The starting design is a 65-residue helical minibinder with no reliable predicted position on its target, a carboxypeptidase regulatory-like domain-containing protein from Anatilimnocola aggregata. All structures and binding changes here are computed, not measured in the lab.

Target: MYSRLAICVVLTWTTTIFSGCGNGVAQPEFATLHPVSGKLVRAGAPVAGGSLRFVPLSDQPEFNFNSIVEEDGSFRLTTVRTTDTRGERRPGAPAGEYSVIYYPVVVDQTVSNSEPVTLPQTVTIEANDNQIKLELPVDKPT

Starting binder: SEIEEILEKLSDEDLDELEEILYFLLFRMMAAKGPEKRDIRHYIQNILFIVRKIKRKRRRRKANQ

In silico complex, binder last:
């Protein structure tokens, strides 16, 4: 496998995009962001790995709200512009109601379910420090 | 794995830089409206997981000294 070549290709491709004449698109200002962290669990156990996308119920097409999921199931939400070209990530998210999508990591080739999972309940982010417990649905206990 | 063996040879500083690049690429992939490339997302997520695993192992070795 060309793992080192793949890393170099990704880095080169990203650098070429950023080193173009800069993006002349006006960058929308970040709204007030509030800290958001928590844990992702499934059947009472932390879920290691993957990433989360918080999708606001209000129409906010200029921003995305993402996190990775740590080895202990913890996450910390960040806000980025959809037009971002420079890697500017701001901790937190605006207050409001969000739908949450979990993007799993592939762990086992014999279990091929790698589709994103939309959590059944929405999450409310308040204008304070938010500690949120997210629970993935349990489809088929064995 | 071969990828993990290659990444194990990087310095702590190089791993930190690689981690930041992978976060940027992952979140840009998730923010982009273009066709969803599940394989590319999984590849980035897997490499990021390995980088973090290596950093955790190095912290354990330092704690055991």
């Amino acid at each position: 496998m060309y793992s080192r070549l793949a890393i170099c290709v990704v880095l080169t491709w990203t650098t070429t995009i950023f080193s173009g004449c800069g993006n002349g698109v006006a960058q929308p200002e970040f709204a007030t962001l509030h800290p958001v962290s928590g844990k992702l669990v499934r059947a009472g156990a932390p879920v290691a790995g993957g990433s989360l996308r918080f999708v606001p119920l209000s129409d906010q097409p200029e921003f995305n709200f993402n996190s990775i999921v740590e080895e202990d199931g913890s996450f910390r939400l960040t806000t980025v512009r959809t037009t971002d070209t420079r890697g500017e990530r701001r901790p937190g998210a605006p207050a409001g109601e969000y739908s949450v999508i979990y993007y799993p990591v592939v762990v086992d080739q014999t279990v091929s379910n790698s589709e994103p999972v939309t959590l059944p309940q929405t999450v409310t982010i308040e204008a304070n420090d938010n500690q949120i417990k997210l629970e993935l649905p349990v489809d088929k206990p064995t | 794995s071969e990828i993990e063996e290659i990444l194990e040879k990087l310095s702590d500083e190089d791993l930190d830089e690689l981690e930041e690049i992978l976060y940027f690429l992952l979140f840009r992939m998730m923010a982009a409206k273009g066709p969803e490339k599940r394989d590319i997302r999984h590849y980035i997520q897997n490499i990021l997981f390995i980088v973090r695993k290596i950093k955790r192992k190095r912290r354990r070795r330092k704690a055991n000294q």

Substitutions always refer to the binder.

## Design 1

Do Tyr23→Gln and Arg38→His make this a weaker binder? No, a stronger one is predicted, and it becomes the current lead. Gln23, in helix 2, lies against target Ile68 and Arg89, while His38, in helix 3, grazes target Glu115 and Pro116. With no reliable earlier pose, the contacts cannot show which matters.

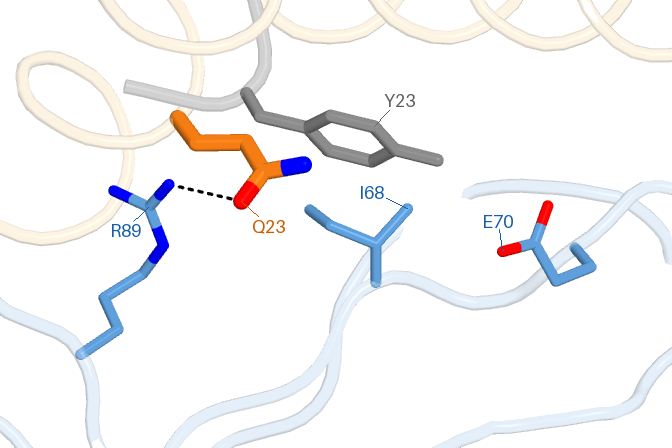
Tyr23→Gln near target Ile68, Glu70 and Arg89, with the old side chain gray, the new orange and the target blue. Throughout, dashed lines are the polar contacts of just the one model drawn; the text follows the consensus of the predictions, so the two can differ.

## Design 2

What do Gln45→Met and Leu48→Ile, both in helix 3, do to the complex? They are predicted to weaken it greatly, leaving no dependable pose. Gln45 hydrogen-bonds to target Ser51 and the backbone of Tyr103 and Pro104, which methionine cannot mimic. That seems the likelier cause, since Leu48 only brushes target Ile68.

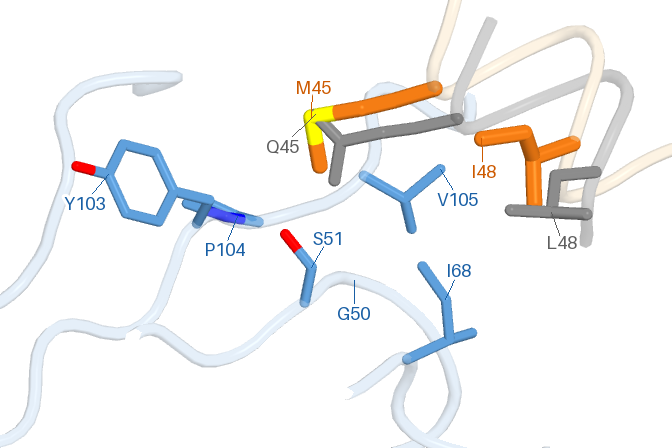
Gln45→Met and Leu48→Ile near target Ser51, Ile68, Tyr103 and Pro104.

## Design 3

Do Phe27→Glu and Asn46→Leu improve or worsen binding? They improve predicted binding, and both carry forward. In helix 2, Phe27 rests against target Asn66, Ser67, Ile68 and Arg89; glutamate trades most of that for a salt bridge with Arg89, a plausible source of the gain. Leu46, in helix 3, touches the target only lightly, as asparagine does.

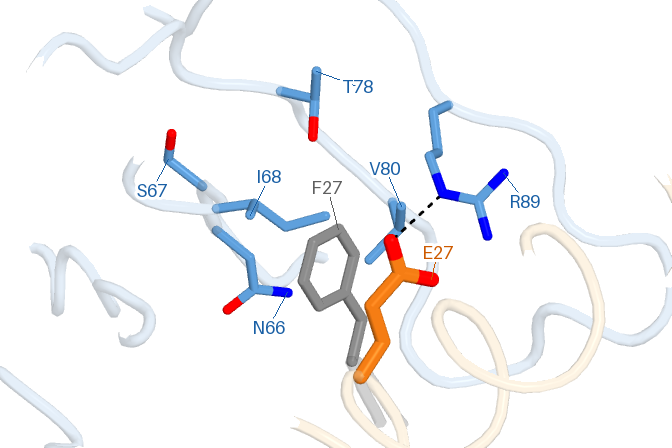
Phe27→Glu near target Asn66, Ile68 and Arg89.

## Design 4

Do Arg28→Ala and Phe49→Tyr strengthen or weaken the complex? They weaken it in the model. Alanine loses the hydrogen bonds from Arg28, in helix 2, to the target's loop backbone at Thr82 and Asp84. In helix 3, Tyr49 exchanges packing against target Gly49 and Glu71 for a hydrogen bond to Glu71 and contact with Val107.

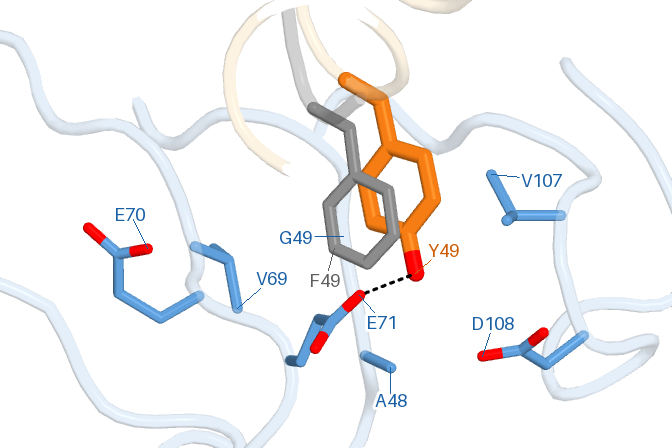
Phe49→Tyr near target Gly49, Glu71 and Val107.

## Design 5

Do Gln45→Val and Leu48→Trp improve binding, or are they a liability? They are a large predicted liability, and the binder loses its defined position. Valine cannot make glutamine's hydrogen bonds to target Ser51 and Tyr103, and bulky tryptophan may crowd target Ile68.

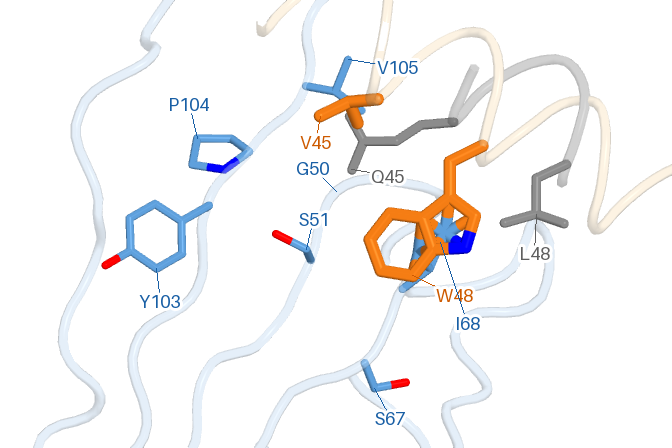
Gln45→Val and Leu48→Trp near target Ser51, Ile68 and Tyr103.

## Design 6

Does Arg56→Lys make this a weaker binder? No, predicted binding is about unchanged, and the current lead stands. Arg56, in helix 3, forms salt bridges with target Glu70 and Glu71. Lysine keeps the Glu71 bridge, so positive charge may suffice here.

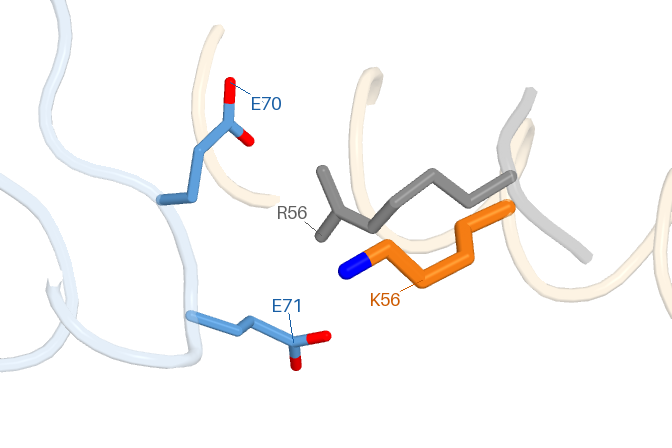
Arg56→Lys near target Glu70 and Glu71.

## Design 7

What do Glu27→Arg and Arg41→Val do to the complex? They weaken it sharply in the prediction, and no clear pose remains. Arg27 probably repels target Arg89, glutamate's salt-bridge partner. Valine also removes the hydrogen bonds from Arg41, in helix 3, to the target backbone at Pro104 and Ser114.

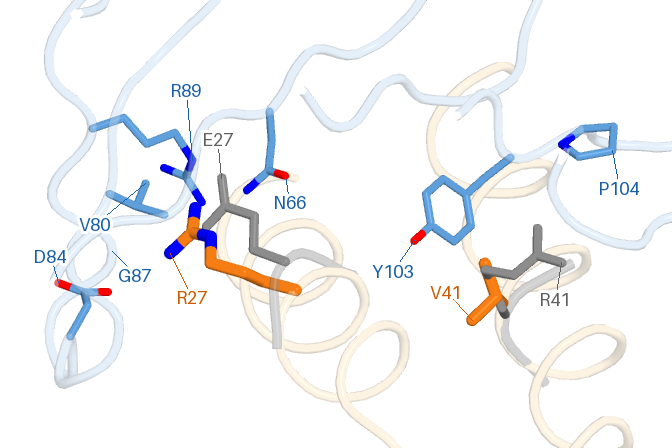
Glu27→Arg and Arg41→Val laid onto the earlier pose, near target Arg89, Tyr103 and Pro104.

## Design 8

Do Ile40→Leu and Phe49→Tyr improve or worsen binding? Neither; they look neutral in the model and are not kept. Position 40, in helix 3, has no lasting target contact either way, and Tyr49 lies against target Gly49 and Val107. Tyrosine's tolerance here suggests that Arg28→Ala causes the decline in design 4.

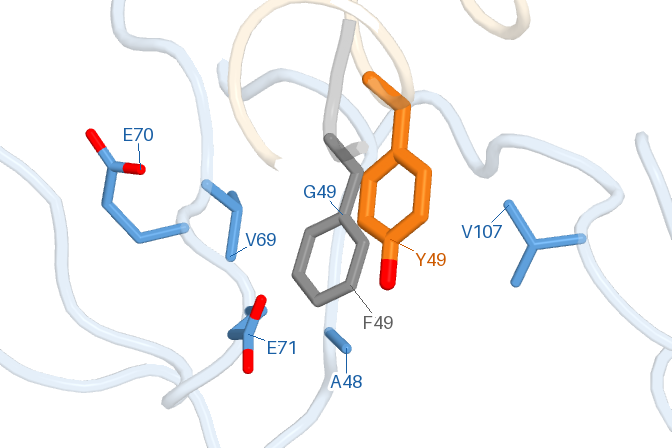
Phe49→Tyr near target Gly49, Glu71 and Val107.

## Design 9

Do Arg28→Tyr and Met30→Tyr strengthen or weaken the complex? They are predicted to weaken it severely, leaving the placement uncertain. Arg28's hydrogen bonds to the target loop are again at stake. Flexible Met30, also in helix 2, fits among target Ser51, Asn66 and Tyr103, where a rigid ring may lack room.

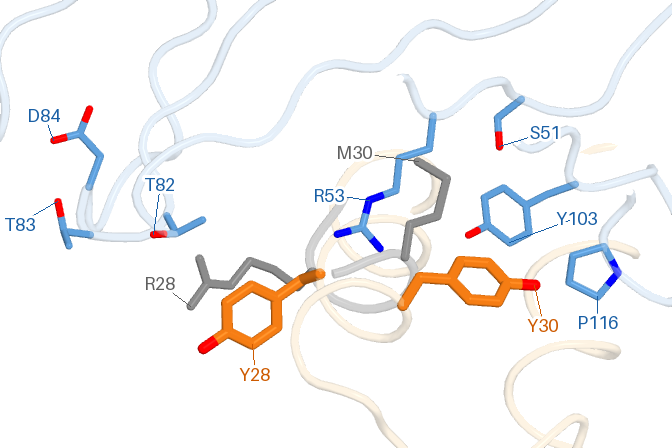
Arg28→Tyr and Met30→Tyr near target Ser51, Thr82, Asp84 and Tyr103.

## Design 10

Do Ile40→Arg and Gln45→Lys improve binding, or are they a liability? They are a major predicted liability, with no trustworthy pose. Ile40 has no steady target contact to lose, so suspicion falls on Lys45. It can donate hydrogen bonds, but replaces a neutral amide with a charge beside target Ser51 and Val105.

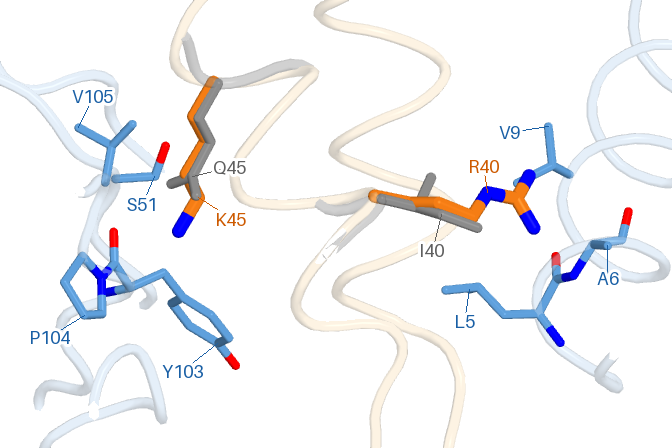
Ile40→Arg and Gln45→Lys laid onto the earlier pose, with target Ser51, Tyr103 and Val105.

## Design 11

Do Gln23→Arg and Arg52→Glu make this a weaker binder? Yes, a far weaker one is predicted, with no settled position. Either could create repulsion: Gln23 neighbors target Arg89, while Arg52, in helix 3, covers target Ile68 and forms a salt bridge with Glu70.

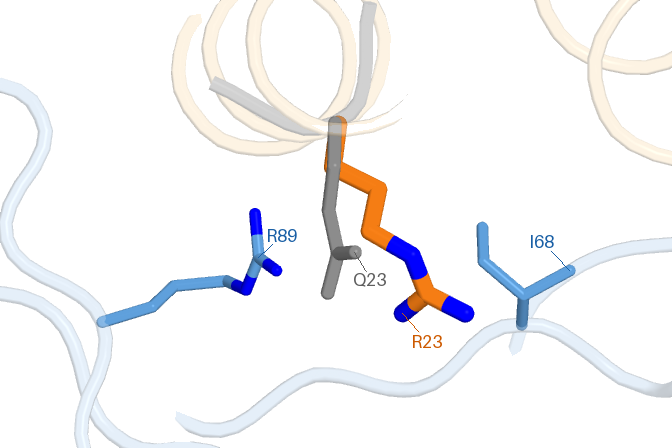
Gln23→Arg near target Ile68 and Arg89.

## Design 12

What does Leu26→Gly do to the complex? It greatly weakens the modelled complex, and the pose becomes unreliable. Leu26 only skims target Ser51, too little to explain this. Glycine may instead destabilize helix 2 or leave a hole in the binder's own packing.

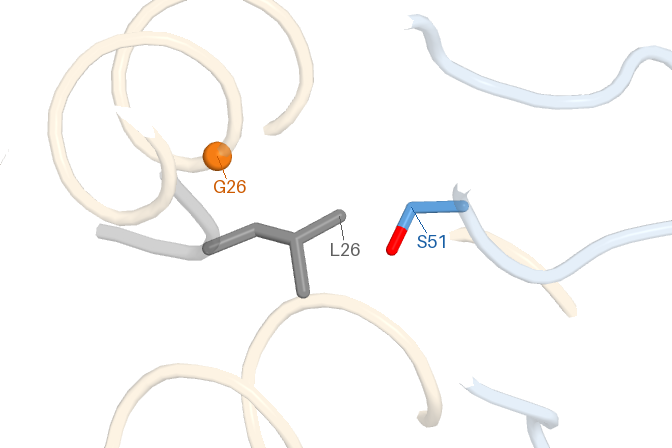
Leu26→Gly near target Ser51.

## Design 13

Do Gln23→Phe and Leu48→Lys improve or worsen binding? They worsen predicted binding greatly, and no firm placement emerges. Phenylalanine puts a ring where polar glutamine meets target Ile68 and Arg89, and lysine brings charge near hydrophobic Ile68. Either could be responsible.

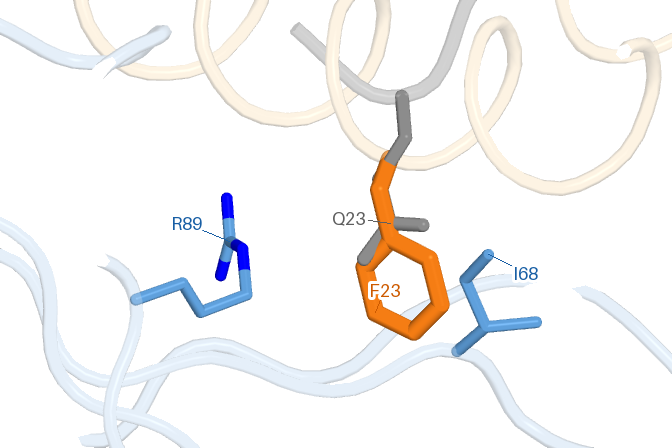
Gln23→Phe near target Ile68 and Arg89.

## Design 14

Do Arg41→Ile and Gln45→Asn strengthen or weaken the complex? They strengthen it greatly in the model and enter the current lead. Asn45 retains the hydrogen bonds to target Ser51 and the Tyr103 backbone and adds contact with Gly50, so a shorter amide may allow a closer fit. Ile41 stays against target Tyr103 without arginine's hydrogen bonds, and binder Asp39 now bonds to target Ser114. Neither substitution can take sole credit.

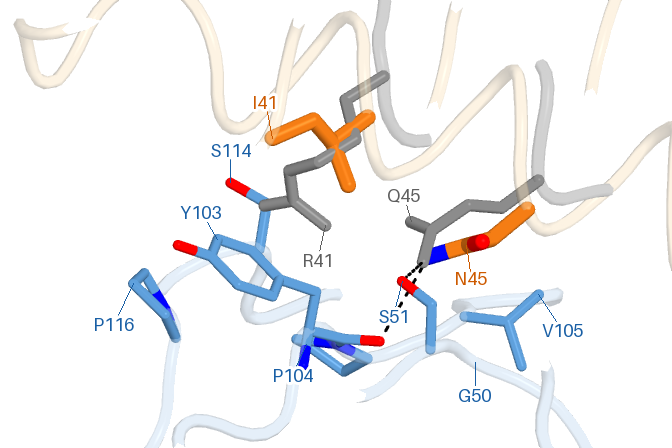
Arg41→Ile and Gln45→Asn near target Gly50, Ser51 and Tyr103.

## Design 15

Do His42→Phe and Asn45→Leu improve binding, or are they a liability? They are a severe predicted liability, and the pose is no longer clear. Leucine resembles asparagine in size but lacks its hydrogen-bonding amide. Phenylalanine may also be too large where His42, in helix 3, meets target Val106.

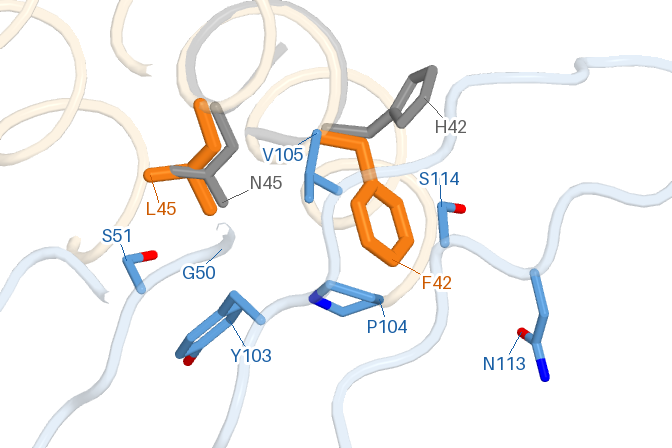
His42→Phe and Asn45→Leu laid onto the earlier pose, near target Ser51, Tyr103 and Ser114.

## Design 16

Do Ala31→Leu and Leu46→Glu make this a weaker binder? No, expected binding is about the same, and neither is kept. In helix 2, Ala31 grazes target Arg53 and Asn64, whereas leucine settles against Asn64 and Thr82. Position 46 shifts from target Val105 to Val106. Both sites may be tolerant, or the effects may cancel.

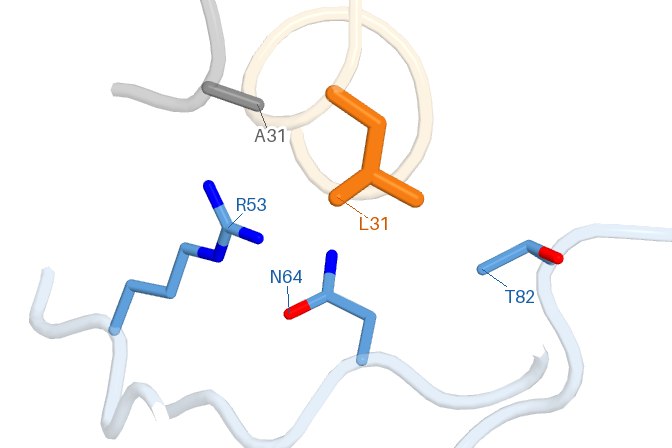
Ala31→Leu near target Arg53, Asn64 and Thr82.

## Design 17

What does Lys55→Met do to the complex? Nothing notable is predicted, so the current lead stays. Neither side chain makes steady target contact from this helix 3 position, which probably makes the charge dispensable.

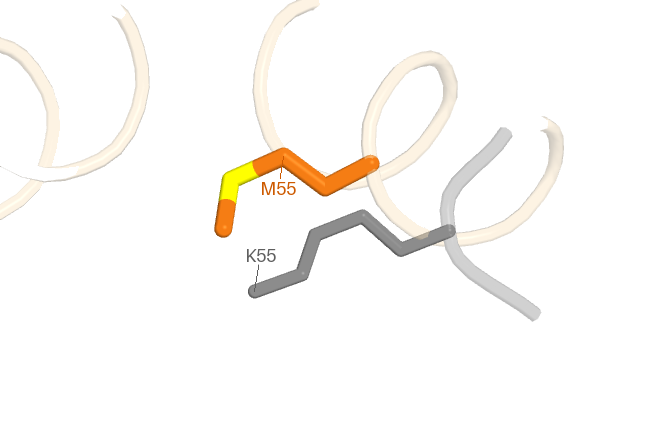
Lys55→Met, with no target residue close enough to draw.

## Design 18

Does His42→Ala improve or worsen binding? It improves predicted binding and gives a new lead. Alanine keeps histidine's contact with target Val106, touches Ser114 and forms a backbone-to-backbone hydrogen bond with Val106. Binder Tyr43 also gains contact with Val106, and Asn45 bonds to the target's Pro104 backbone. The small side chain apparently lets helix 3 approach this loop more closely.

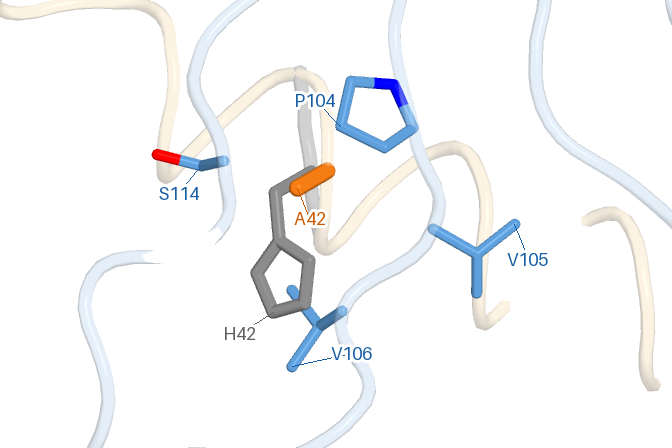
His42→Ala near target Pro104, Val106 and Ser114.

## Design 19

Do Glu20→Asp and Tyr43→Phe strengthen or weaken the complex? They weaken it in the prediction and are dropped. In helix 2, Asp20 loses glutamate's salt bridge with target Arg89, perhaps for lack of reach. In helix 3, Phe43 loses tyrosine's contacts with target Val106 and Gln109. Either loss could matter.

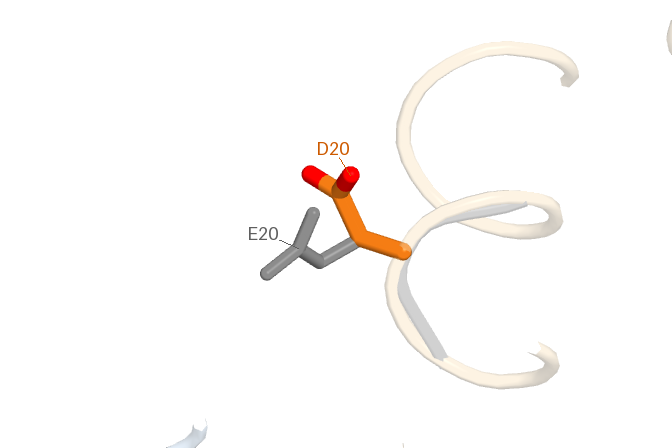
Glu20→Asp, with the old binder laid onto the new pose and no target residue close enough to draw.

## What the target wants

Design 18 is the best overall, with a confidently modelled interface and far better predicted binding than the start. It carries Tyr23→Gln, Phe27→Glu, Arg38→His, Arg41→Ile, His42→Ala, Gln45→Asn and Asn46→Leu.

Final binder: SEIEEILEKLSDEDLDELEEILQFLLERMMAAKGPEKHDIIAYINLILFIVRKIKRKRRRRKANQ

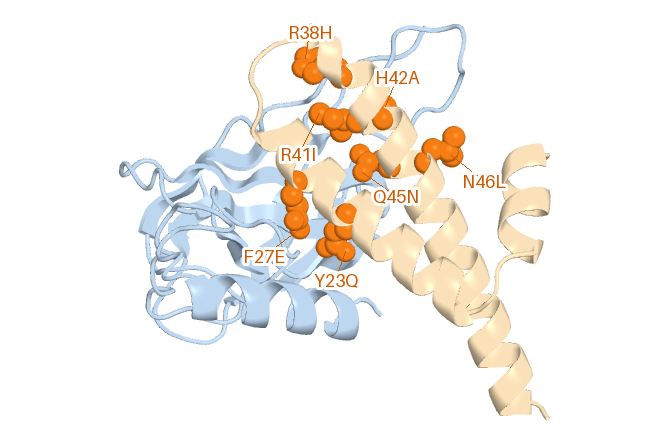
The final complex, with the target pale blue, the binder pale orange and substituted side chains as orange spheres.

On binder helix 3, the predictions favor an amide at 45 for target Ser51 and the Tyr103–Pro104 backbone, with Asn45 and Ile41 the best pairing tried. They favor a small residue at 42 and Tyr43 beside target Val106, and positive charges at 52 and 56 facing target Glu70 and Glu71.

On helix 2, they favor Glu20, Gln23 and Glu27 around target Arg89, Arg28 for the Thr82–Asp84 backbone, and flexible hydrophobic residues at 26 and 30.

The predictions disfavor glycine at 26, hydrophobic or charged residues at 45, positive charge near target Arg89 and negative charge near target Glu70. Apart from the glycine, these warnings come from paired substitutions, so individual blame remains an inference.